Side-chain swaps in an antibody Fv modelled against a Pseudomonas peptidase

The target was a peptidase from Pseudomonas, possibly a single domain of it, with the sequence: MPLTKANQQLRRDLKAIALNLEQSCVDLGKLAEKLSDADAIALAGLVGTLYEESSRLAGYADEVKARRIVRGKAQ

The starting antibody Fv, numbered sequentially along each chain, was: VH: EVQLVESGGGLVQPGGSLRLSCAASGFTYDDYSMHWVRQAPGKGLEWVASIRTSNGKTYYADSVKGRFTISADTSKNTAYLQMNSLRAEDTAVYYCARSPSPGSRSSDVYWGQGTLVTVSS VL: DIQMTQSPSSLSASVGDRVTITCRASQSIHYPLAWYQQKPGKAPKLLIYSDRRLQSGVPSRFSGSRSGTDFTLTISSLQPEDFATYYCQQEDLLGIWTFGQGTKVEIK

Predicted complex (target, then binder):
């Protein structure tokens, strides 16, 4: 069965946020070229964290598609 | 359509020098890194050096630092590896590779077919 | 500074078997991990990038996953053309690459 309209939108939103976070990681990597090696390494921890959050959100979008996460009706 | 071709390999005595070239073609204009990766006979892959074309920064494996120099001529789409003070343990197939900016999650990584360097008496 | 510990160093499996190869990163910082396939006399071929993303043209029987600093390449149903050596690889924010030691997959 197809997803409800609410769950289709939820899946799209999760994918969009994940993509935006991934793009932010790319942009930060490009900015890191202007940093000292030490500062770039320090930035890597933050970039890695953002990348992990992006991966989690992409995973949640997959769970919406598989109906393991379901948005119900608001009261 | 994208190609990397290594050249300059050959037989050299210990203490000698070689210059490897990696000519690139079919690439779109972009910020990228060039790498040299070597593989000794029967052994695994070992990263040797990289250069980021946007700022000219270079990095080297400890095993080659002070002996090898990576450079690029972006007008010719060519990267080079100057190898000095060669040792027997430098014997390997040398691959060049092109990757997007560091921190990128892009799949645009390309490899050449390798050039053999043999360091032997 | 980063070390990638890859296991096993070799394995033998039959066509149709599920094969799992593991890499462990020495540091907790999450750098994207790639998996490469290499056949004798050939350059490495990218299979998986960014931990689990499948490179274009790579069969869907290949998959990658991550749990903390442990990364896994899985071949769901081994085919004769999958006889090769597999390497994991990370790139840090400077552009320095680190490879695992390799896993040779032999078909019985």
């Amino acid at each position: 069965m197809p997803l409800t309209k609410a769950n289709q939108q939820l899946r799209r939103d999760l994918k969009a946020i994940a993509l935006n976070l991934e793009q932010s990681c790319v942009d930060l990597g490009k900015l890191a070229e202007k940093l000292s090696d030490a500062d770039a390494i320090a930035l890597a921890g933050l970039v890695g964290t953002l990348y992990e959050e992006s991966s989690r959100l992409a995973g949640y979008a997959d769970e919406v598609k598989a109906r393991r996460i379901v948005r119900g009706k608001a009261q | 359509e994208v190609q990397l071709v290594e050249s300059g390999g050959g037989l050299v005595q210990p203490g000698g020098s070689l210059r490897l070239s990696c000519a690139a073609s079919g690439f779109t204009y972009d910020d990228y890194s060039m790498h040299w990766v070597r593989q000794a006979p029967g052994k695994g892959l070992e990263w040797v050096a990289s250069i980021r074309t946007s700022n000219g920064k270079t990095y080297y494996a400890d095993s080659v630092k002070g002996r090898f120099t990576i450079s690029a001529d972006t007008s010719k789409n060519t990267a080079y590896l100057q190898m000095n003070s060669l040792r027997a343990e430098d014997t390997a197939v040398y691959y060049c590779a092109r990757s997007p900016s560091p921190g990128s999650r892009s799949s645009d990584v390309y490899w050449g077919q390798g050039t053999l360097v043999t360091v032997s008496s | 500074d980063i070390q990638m510990t890859q296991s096993p160093s070799s394995l033998s499996a039959s066509v149709g078997d599920r094969v799992t190869i593991t890499c462990r990163a020495s540091q907790s910082i999450h750098y994207p991990l790639a998996w490469y396939q290499q056949k004798p006399g050939k350059a490495p071929k990218l299979l998986i990038y960014s931990d689990r993303r499948l490179q274009s043209g790579v069969p869907s029987r290949f998959s990658g996953s991550r749990s903390g600093t442990d990364f896994t390449l899985t071949i769901s149903s081994l085919q004769p053309e999958d006889f090769a050596t597999y390497y994991c690889q990370q790139e840090d924010l400077l552009g320095i690459w680190t490879f695992g030691q390799g896993t040779k997959v032999e078909i019985k």

All structures and binding effects described here were predicted by a model, and experiments might show otherwise.

The first variant, heavy-chain Asn55His + light-chain Ser50Gly, ranked worse than the starting design. Asn55, in CDR-H2, had hydrogen-bonded to the backbone of target Glu33, and Ser50, in CDR-L2, to target Tyr51. The variant could not be placed reliably on the target, so the fate of these bonds was unknown and neither swap could be singled out. Both were discarded.

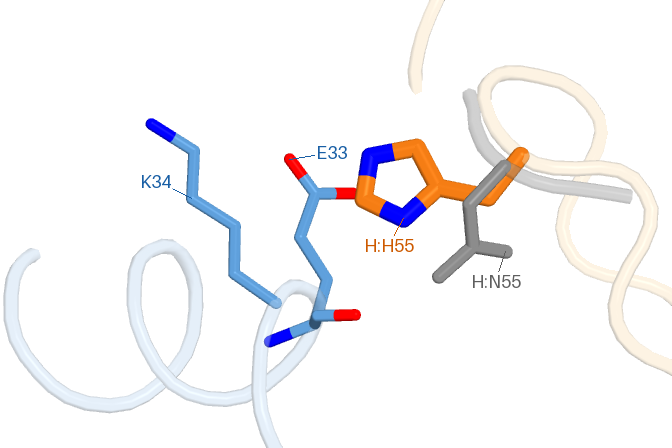
Heavy-chain Asn55His, laid onto the earlier pose beside target Glu33 and Lys34, with the old side chain in gray, the new one in orange and target residues in blue. Here and below, any dashes link polar atoms that lie close in one sampled model; the description keeps to bonds found in a majority of the models.

Heavy-chain Ser54Lys + Tyr59Val was predicted to diminish binding. In CDR-H2, Ser54 had formed a hydrogen bond with target Glu33, while Tyr59 both packed against and hydrogen-bonded to target Asp37. Valine lacks the reach and the hydroxyl of tyrosine, and lysine is much longer than serine, so either might have disturbed these contacts. No dependable pose emerged, and the starting design remained the parent sequence.

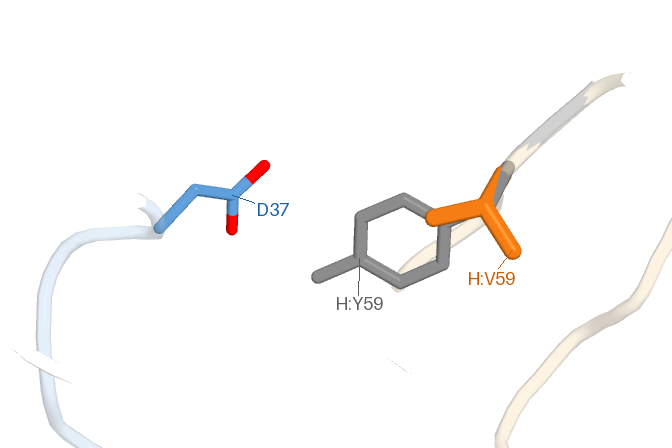
Heavy-chain Tyr59Val, laid onto the earlier pose next to target Asp37.

Heavy-chain Arg52Lys + light-chain Leu93Phe was computed to be favorable. Lys52, in CDR-H2, preserved the salt bridge that arginine had made with target Glu33, though not its packing. In CDR-L3, Leu93 had rested on target Ala32, Leu43 and Ala44, and phenylalanine extended that footprint to Gly29, Ala40 and Val47. Fuller coverage of this nonpolar helical surface was a plausible source of the gain, although the swaps were not tested separately. Both entered the parent sequence.

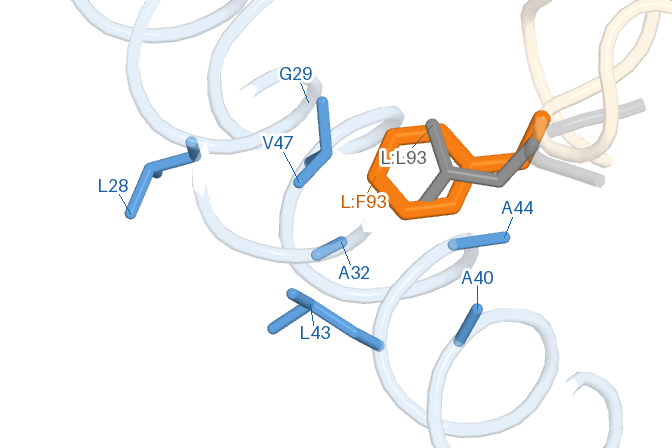
Light-chain Leu93Phe among target Leu28, Gly29, Ala32, Ala40, Leu43, Ala44 and Val47.

Heavy-chain Tyr59Lys ranked worse and was set aside. Lysine formed a salt bridge with target Asp37 in place of the tyrosine's hydrogen bond and packing. Light-chain His30 also shifted from target Tyr51 to Ala44, and light-chain Ser50 lost its backbone hydrogen bond to Tyr51. Heavy-chain Lys57 had already paired with Asp37 in the starting design, so another positive charge may have offered less than the ring did.

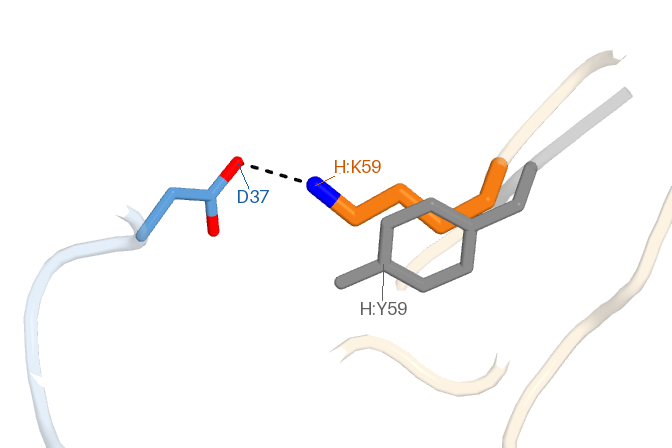
Heavy-chain Tyr59Lys beside target Asp37.

Heavy-chain Ser101Lys + light-chain Phe93Trp was computed to be strongly unfavorable. Ser101, in CDR-H3, had hydrogen-bonded to target Glu33, and Phe93 had covered the nonpolar patch around target Ala44. Both replacements were bulkier, which suggested crowding, but without a trustworthy pose the cause could not be traced to either. Neither was kept.

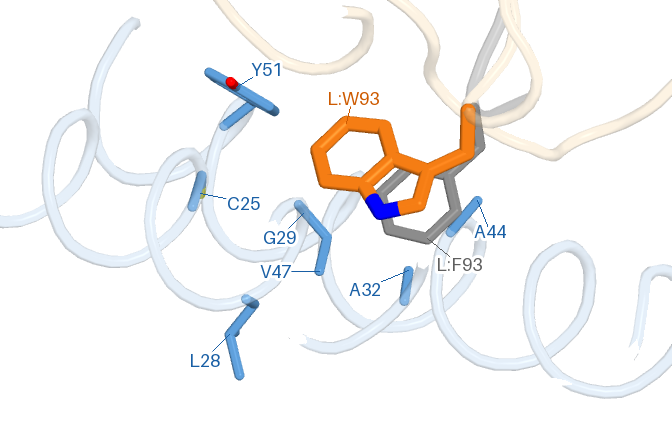
Light-chain Phe93Trp with target Cys25, Leu28, Gly29, Ala32, Ala44, Val47 and Tyr51.

Light-chain Asp51Phe was predicted to diminish binding sharply. This CDR-L2 aspartate had lain against target Tyr51. Although an aromatic ring might seem a natural partner for tyrosine, the model found no convincing arrangement of the complex. The position may have needed a compact polar side chain, and aspartate was retained.

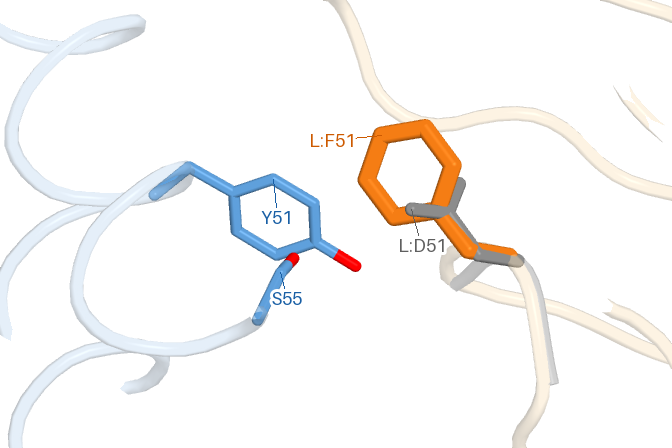
Light-chain Asp51Phe, laid onto the earlier pose near target Tyr51 and Ser55.

With heavy-chain Lys52Ala, the design ranked far worse. Alanine could not supply the salt bridge to target Glu33, and the pose became uncertain. Since arginine and lysine had both made that bridge, a long, positively charged side chain appeared important here. Lysine stayed.

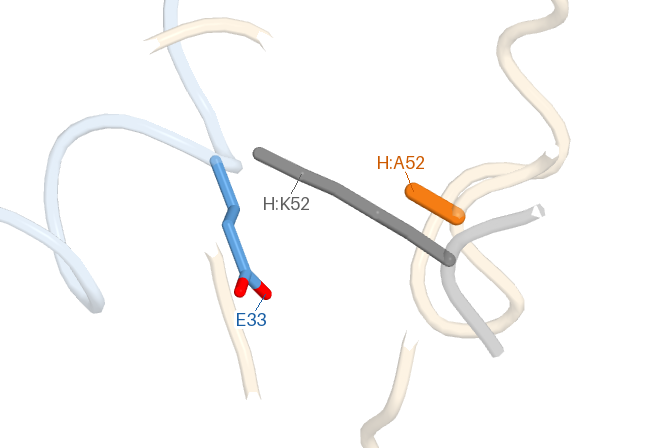
Heavy-chain Lys52Ala near target Glu33.

Light-chain Ile29Gly was computed to be unfavorable and was dropped. Ile29, in CDR-L1, had only grazed target Ala44, and glycine made no consistent contact. So small a change at the interface hardly explained the outcome; the isoleucine may instead have supported the shape of its own loop.

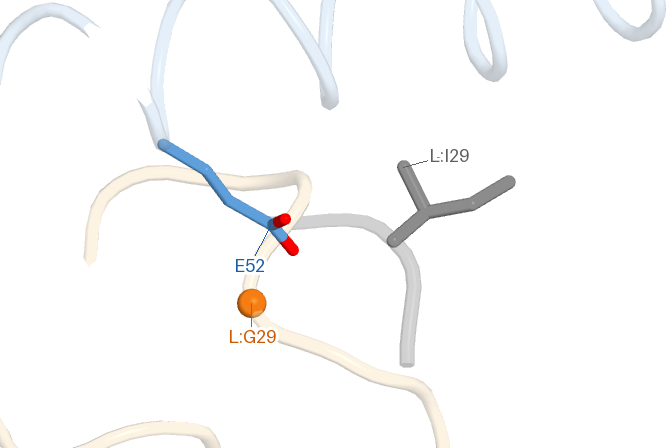
Light-chain Ile29Gly near target Glu52, with the earlier binder laid onto the new pose.

For light-chain Phe93Asn, the model predicted a large loss of binding. The ring that had spanned target Gly29, Ala32, Ala40, Leu43, Ala44 and Val47 gave way to a short polar amide, and the complex could no longer be modelled with confidence. This surface offers an amide few hydrogen-bonding partners, which probably made asparagine a poor match. The parent sequence was unchanged.

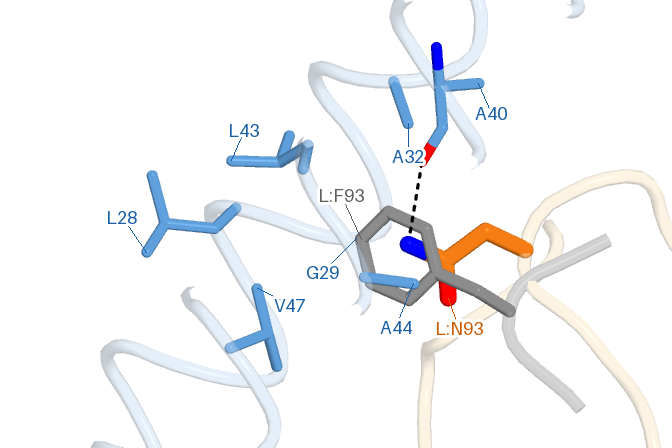
Light-chain Phe93Asn facing target Leu28, Gly29, Ala32, Ala40, Leu43, Ala44 and Val47.

Light-chain Phe93Met was predicted to boost binding. Methionine packed against only target Ala44 and Val47, while light-chain Ile29 settled more closely onto Ala44. Breadth of contact therefore did not account for the improvement. A flexible, unbranched nonpolar chain may have fitted the helical surface more easily than a rigid ring. Met93 was carried into the parent sequence.

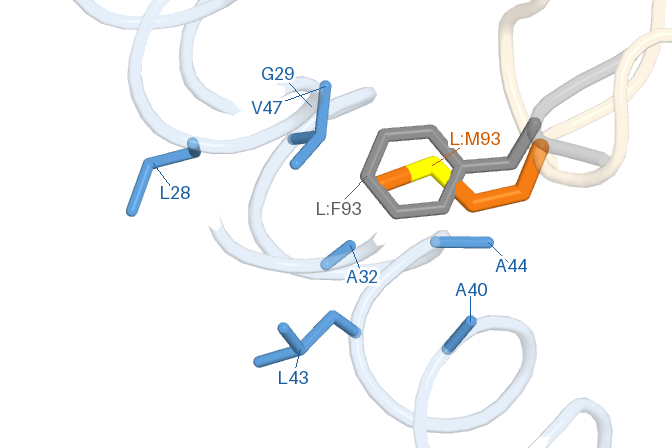
Light-chain Phe93Met against target Leu28, Gly29, Ala32, Ala40, Leu43, Ala44 and Val47.

Light-chain Pro32Thr ranked far worse and was rejected. The CDR-L1 proline had packed on target Tyr51, whereas threonine held no lasting contact. Packing was also lost between light-chain Ile29 and target Ala44, light-chain His30 and target Gly48, and heavy-chain Lys52 and target Glu33. The branched side chain may have altered the loop and unsettled the wider interface.

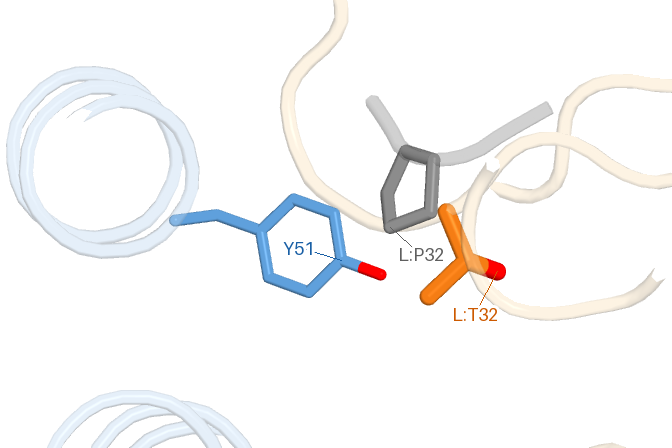
Light-chain Pro32Thr beside target Tyr51.

Light-chain Ser50Ala left predicted binding essentially unchanged. At this stage the residue hydrogen-bonded to target Tyr51 through its own backbone, and alanine did the same, so the hydroxyl seemed dispensable in this parent sequence. With nothing gained, serine was kept.

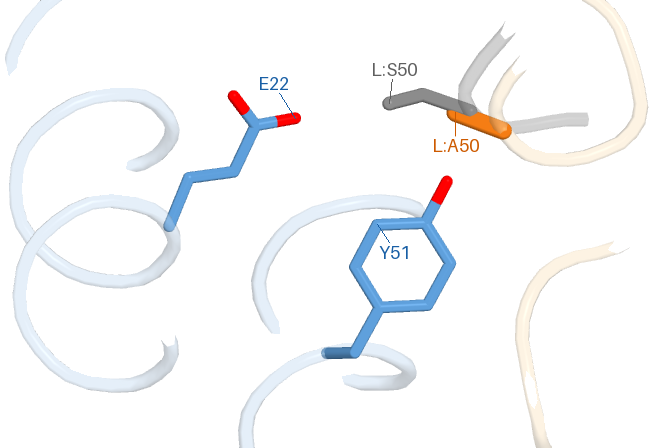
Light-chain Ser50Ala near target Glu22 and Tyr51.

Light-chain Pro32Gly was computed to be favorable. Glycine only brushed target Tyr51, but the neighboring light-chain Tyr31 now packed against it. Light-chain His30 moved from target Gly48 to Ala44, and light-chain Ser50 gained a hydrogen bond to target Glu22. In exchange, heavy-chain Arg105 left Tyr51 and light-chain Ile29 drew back from Ala44. Threonine had also given up the proline's packing, so the difference probably lay in the room and backbone freedom that glycine gave the loop to repack. This variant became the parent sequence.

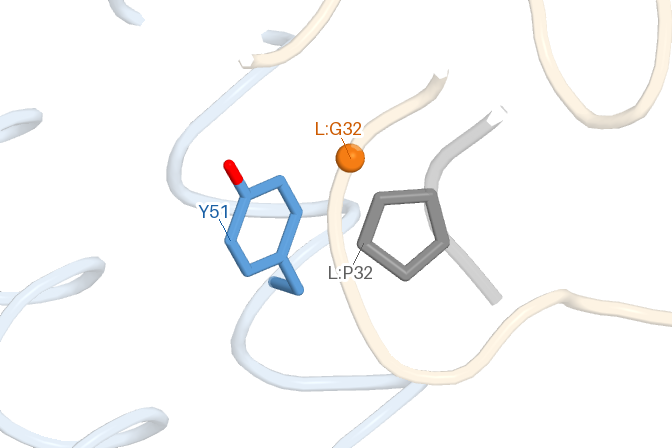
Light-chain Pro32Gly beside target Tyr51.

Light-chain Asp51Gly was predicted to weaken binding greatly. In the new parent sequence, Asp51 hydrogen-bonded to target Ser55; glycine lost this bond and made only glancing contact with target Tyr51. The adjacent light-chain Arg52 lost its hydrogen bond to Ser55 too. A backbone hydrogen bond from light-chain Ser50 to Tyr51 and a salt bridge from light-chain Arg66 to target Glu52 did not compensate. Together with the phenylalanine result, this suggested that aspartate's size and polarity helped position CDR-L2, and it was again retained.

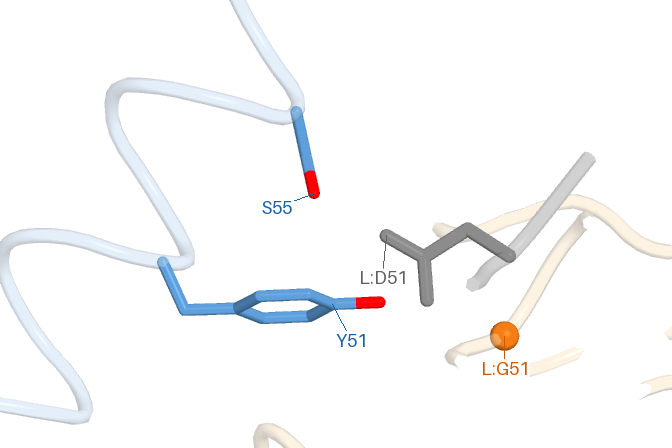
Light-chain Asp51Gly near target Tyr51 and Ser55.

Light-chain Ile29Thr + His30Tyr proved strongly unfavorable in the calculation. The swapped residues behaved much as before, with position 29 skimming target Gly48 and position 30 packing on target Ala44. Elsewhere in the light chain, Tyr31 and Ser50 lost their contacts with target Tyr51, and Arg66 its packing on target Glu52. New hydrogen bonds joined light-chain Ser28 to Glu52 and light-chain Asp51 to Tyr51, and heavy-chain Lys52 regained a salt bridge with target Glu33. The losses around Tyr51 may have outweighed these gains, but neither swap could be held responsible alone. Both were discarded.

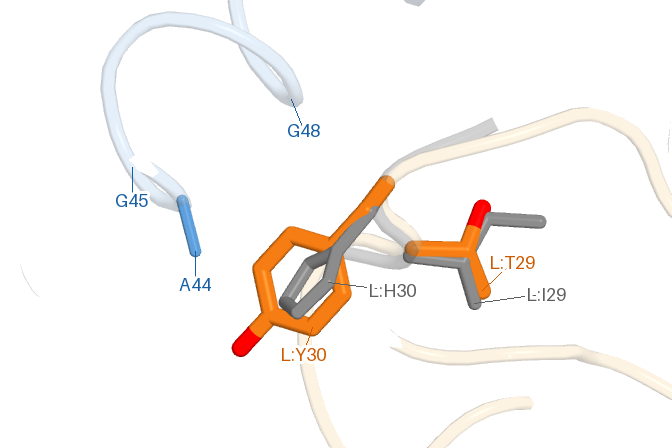
Light-chain Ile29Thr + His30Tyr with target Ala44, Gly45 and Gly48.

Light-chain Leu94Glu ranked worse and was not adopted. Leu94, in CDR-L3, had packed on target Asp37 and Ile41, while glutamate found no stable partner, perhaps because its charge was repelled by Asp37 and ill suited to Ile41. Heavy-chain Asn55 and Lys57 also lost their hydrogen bonds to the target backbone at Glu33 and Leu35. Heavy-chain Lys52 traded packing on Glu33 for a salt bridge, and heavy-chain Arg105 gained packing on target Val26.

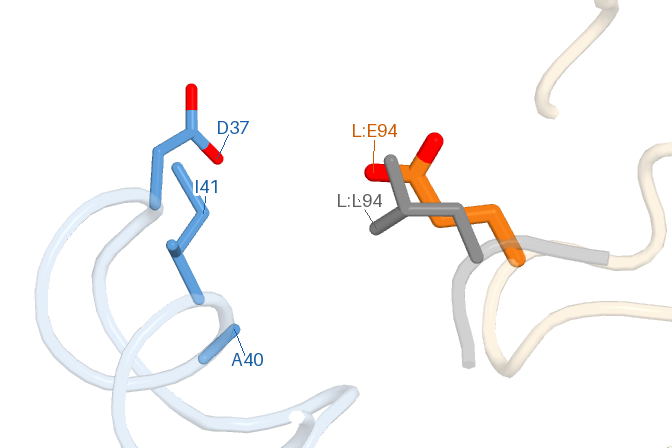
Light-chain Leu94Glu near target Asp37, Ala40 and Ile41.

The best design overall carried heavy-chain Arg52Lys + light-chain Pro32Gly + light-chain Leu93Met. It ranked far better than the start, although its interface was predicted with only moderate confidence. Its sequence was: VH: EVQLVESGGGLVQPGGSLRLSCAASGFTYDDYSMHWVRQAPGKGLEWVASIKTSNGKTYYADSVKGRFTISADTSKNTAYLQMNSLRAEDTAVYYCARSPSPGSRSSDVYWGQGTLVTVSS VL: DIQMTQSPSSLSASVGDRVTITCRASQSIHYGLAWYQQKPGKAPKLLIYSDRRLQSGVPSRFSGSRSGTDFTLTISSLQPEDFATYYCQQEDMLGIWTFGQGTKVEIK

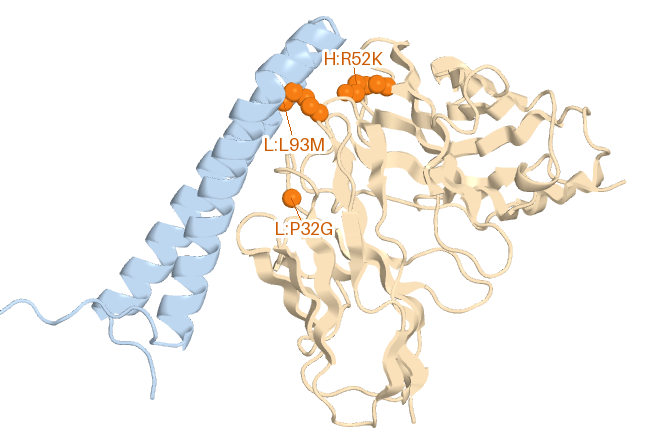
The final complex, with the target in pale blue, the binder in pale orange and the side chains that differ from the start as orange spheres.

On the target's nonpolar helical face, the predictions favored a medium-sized, flexible hydrophobic residue at light-chain position 93, where methionine finally reached Ala32, Ala40, Leu43, Ala44 and Val47. Beside it, they favored leucine at light-chain position 94 against Asp37 and Ile41. At the acidic stretch from Glu33 to Asp37, they favored a long basic residue at heavy-chain position 52 and tyrosine at heavy-chain position 59, with heavy-chain Ser54, Asn55, Lys57 and Ser101 supplying further polar contacts. Around target Tyr51 and Ser55, the preferred light chain had isoleucine at 29, glycine at 32, which appeared to let Tyr31 pack, and aspartate at 51. Light-chain position 50 accepted serine or alanine before Gly32 was introduced, and light-chain Arg52 and Arg53, which were never varied, paired with target Asp62 and Glu22.

The predictions disfavored asparagine at light-chain position 93, glutamate at 94, threonine at 32, and either removing or greatly enlarging the side chain at 51. They also disfavored stripping the side chain from light-chain Ile29 or heavy-chain Lys52, and exchanging the ring of heavy-chain Tyr59 for lysine, even though this created a salt bridge.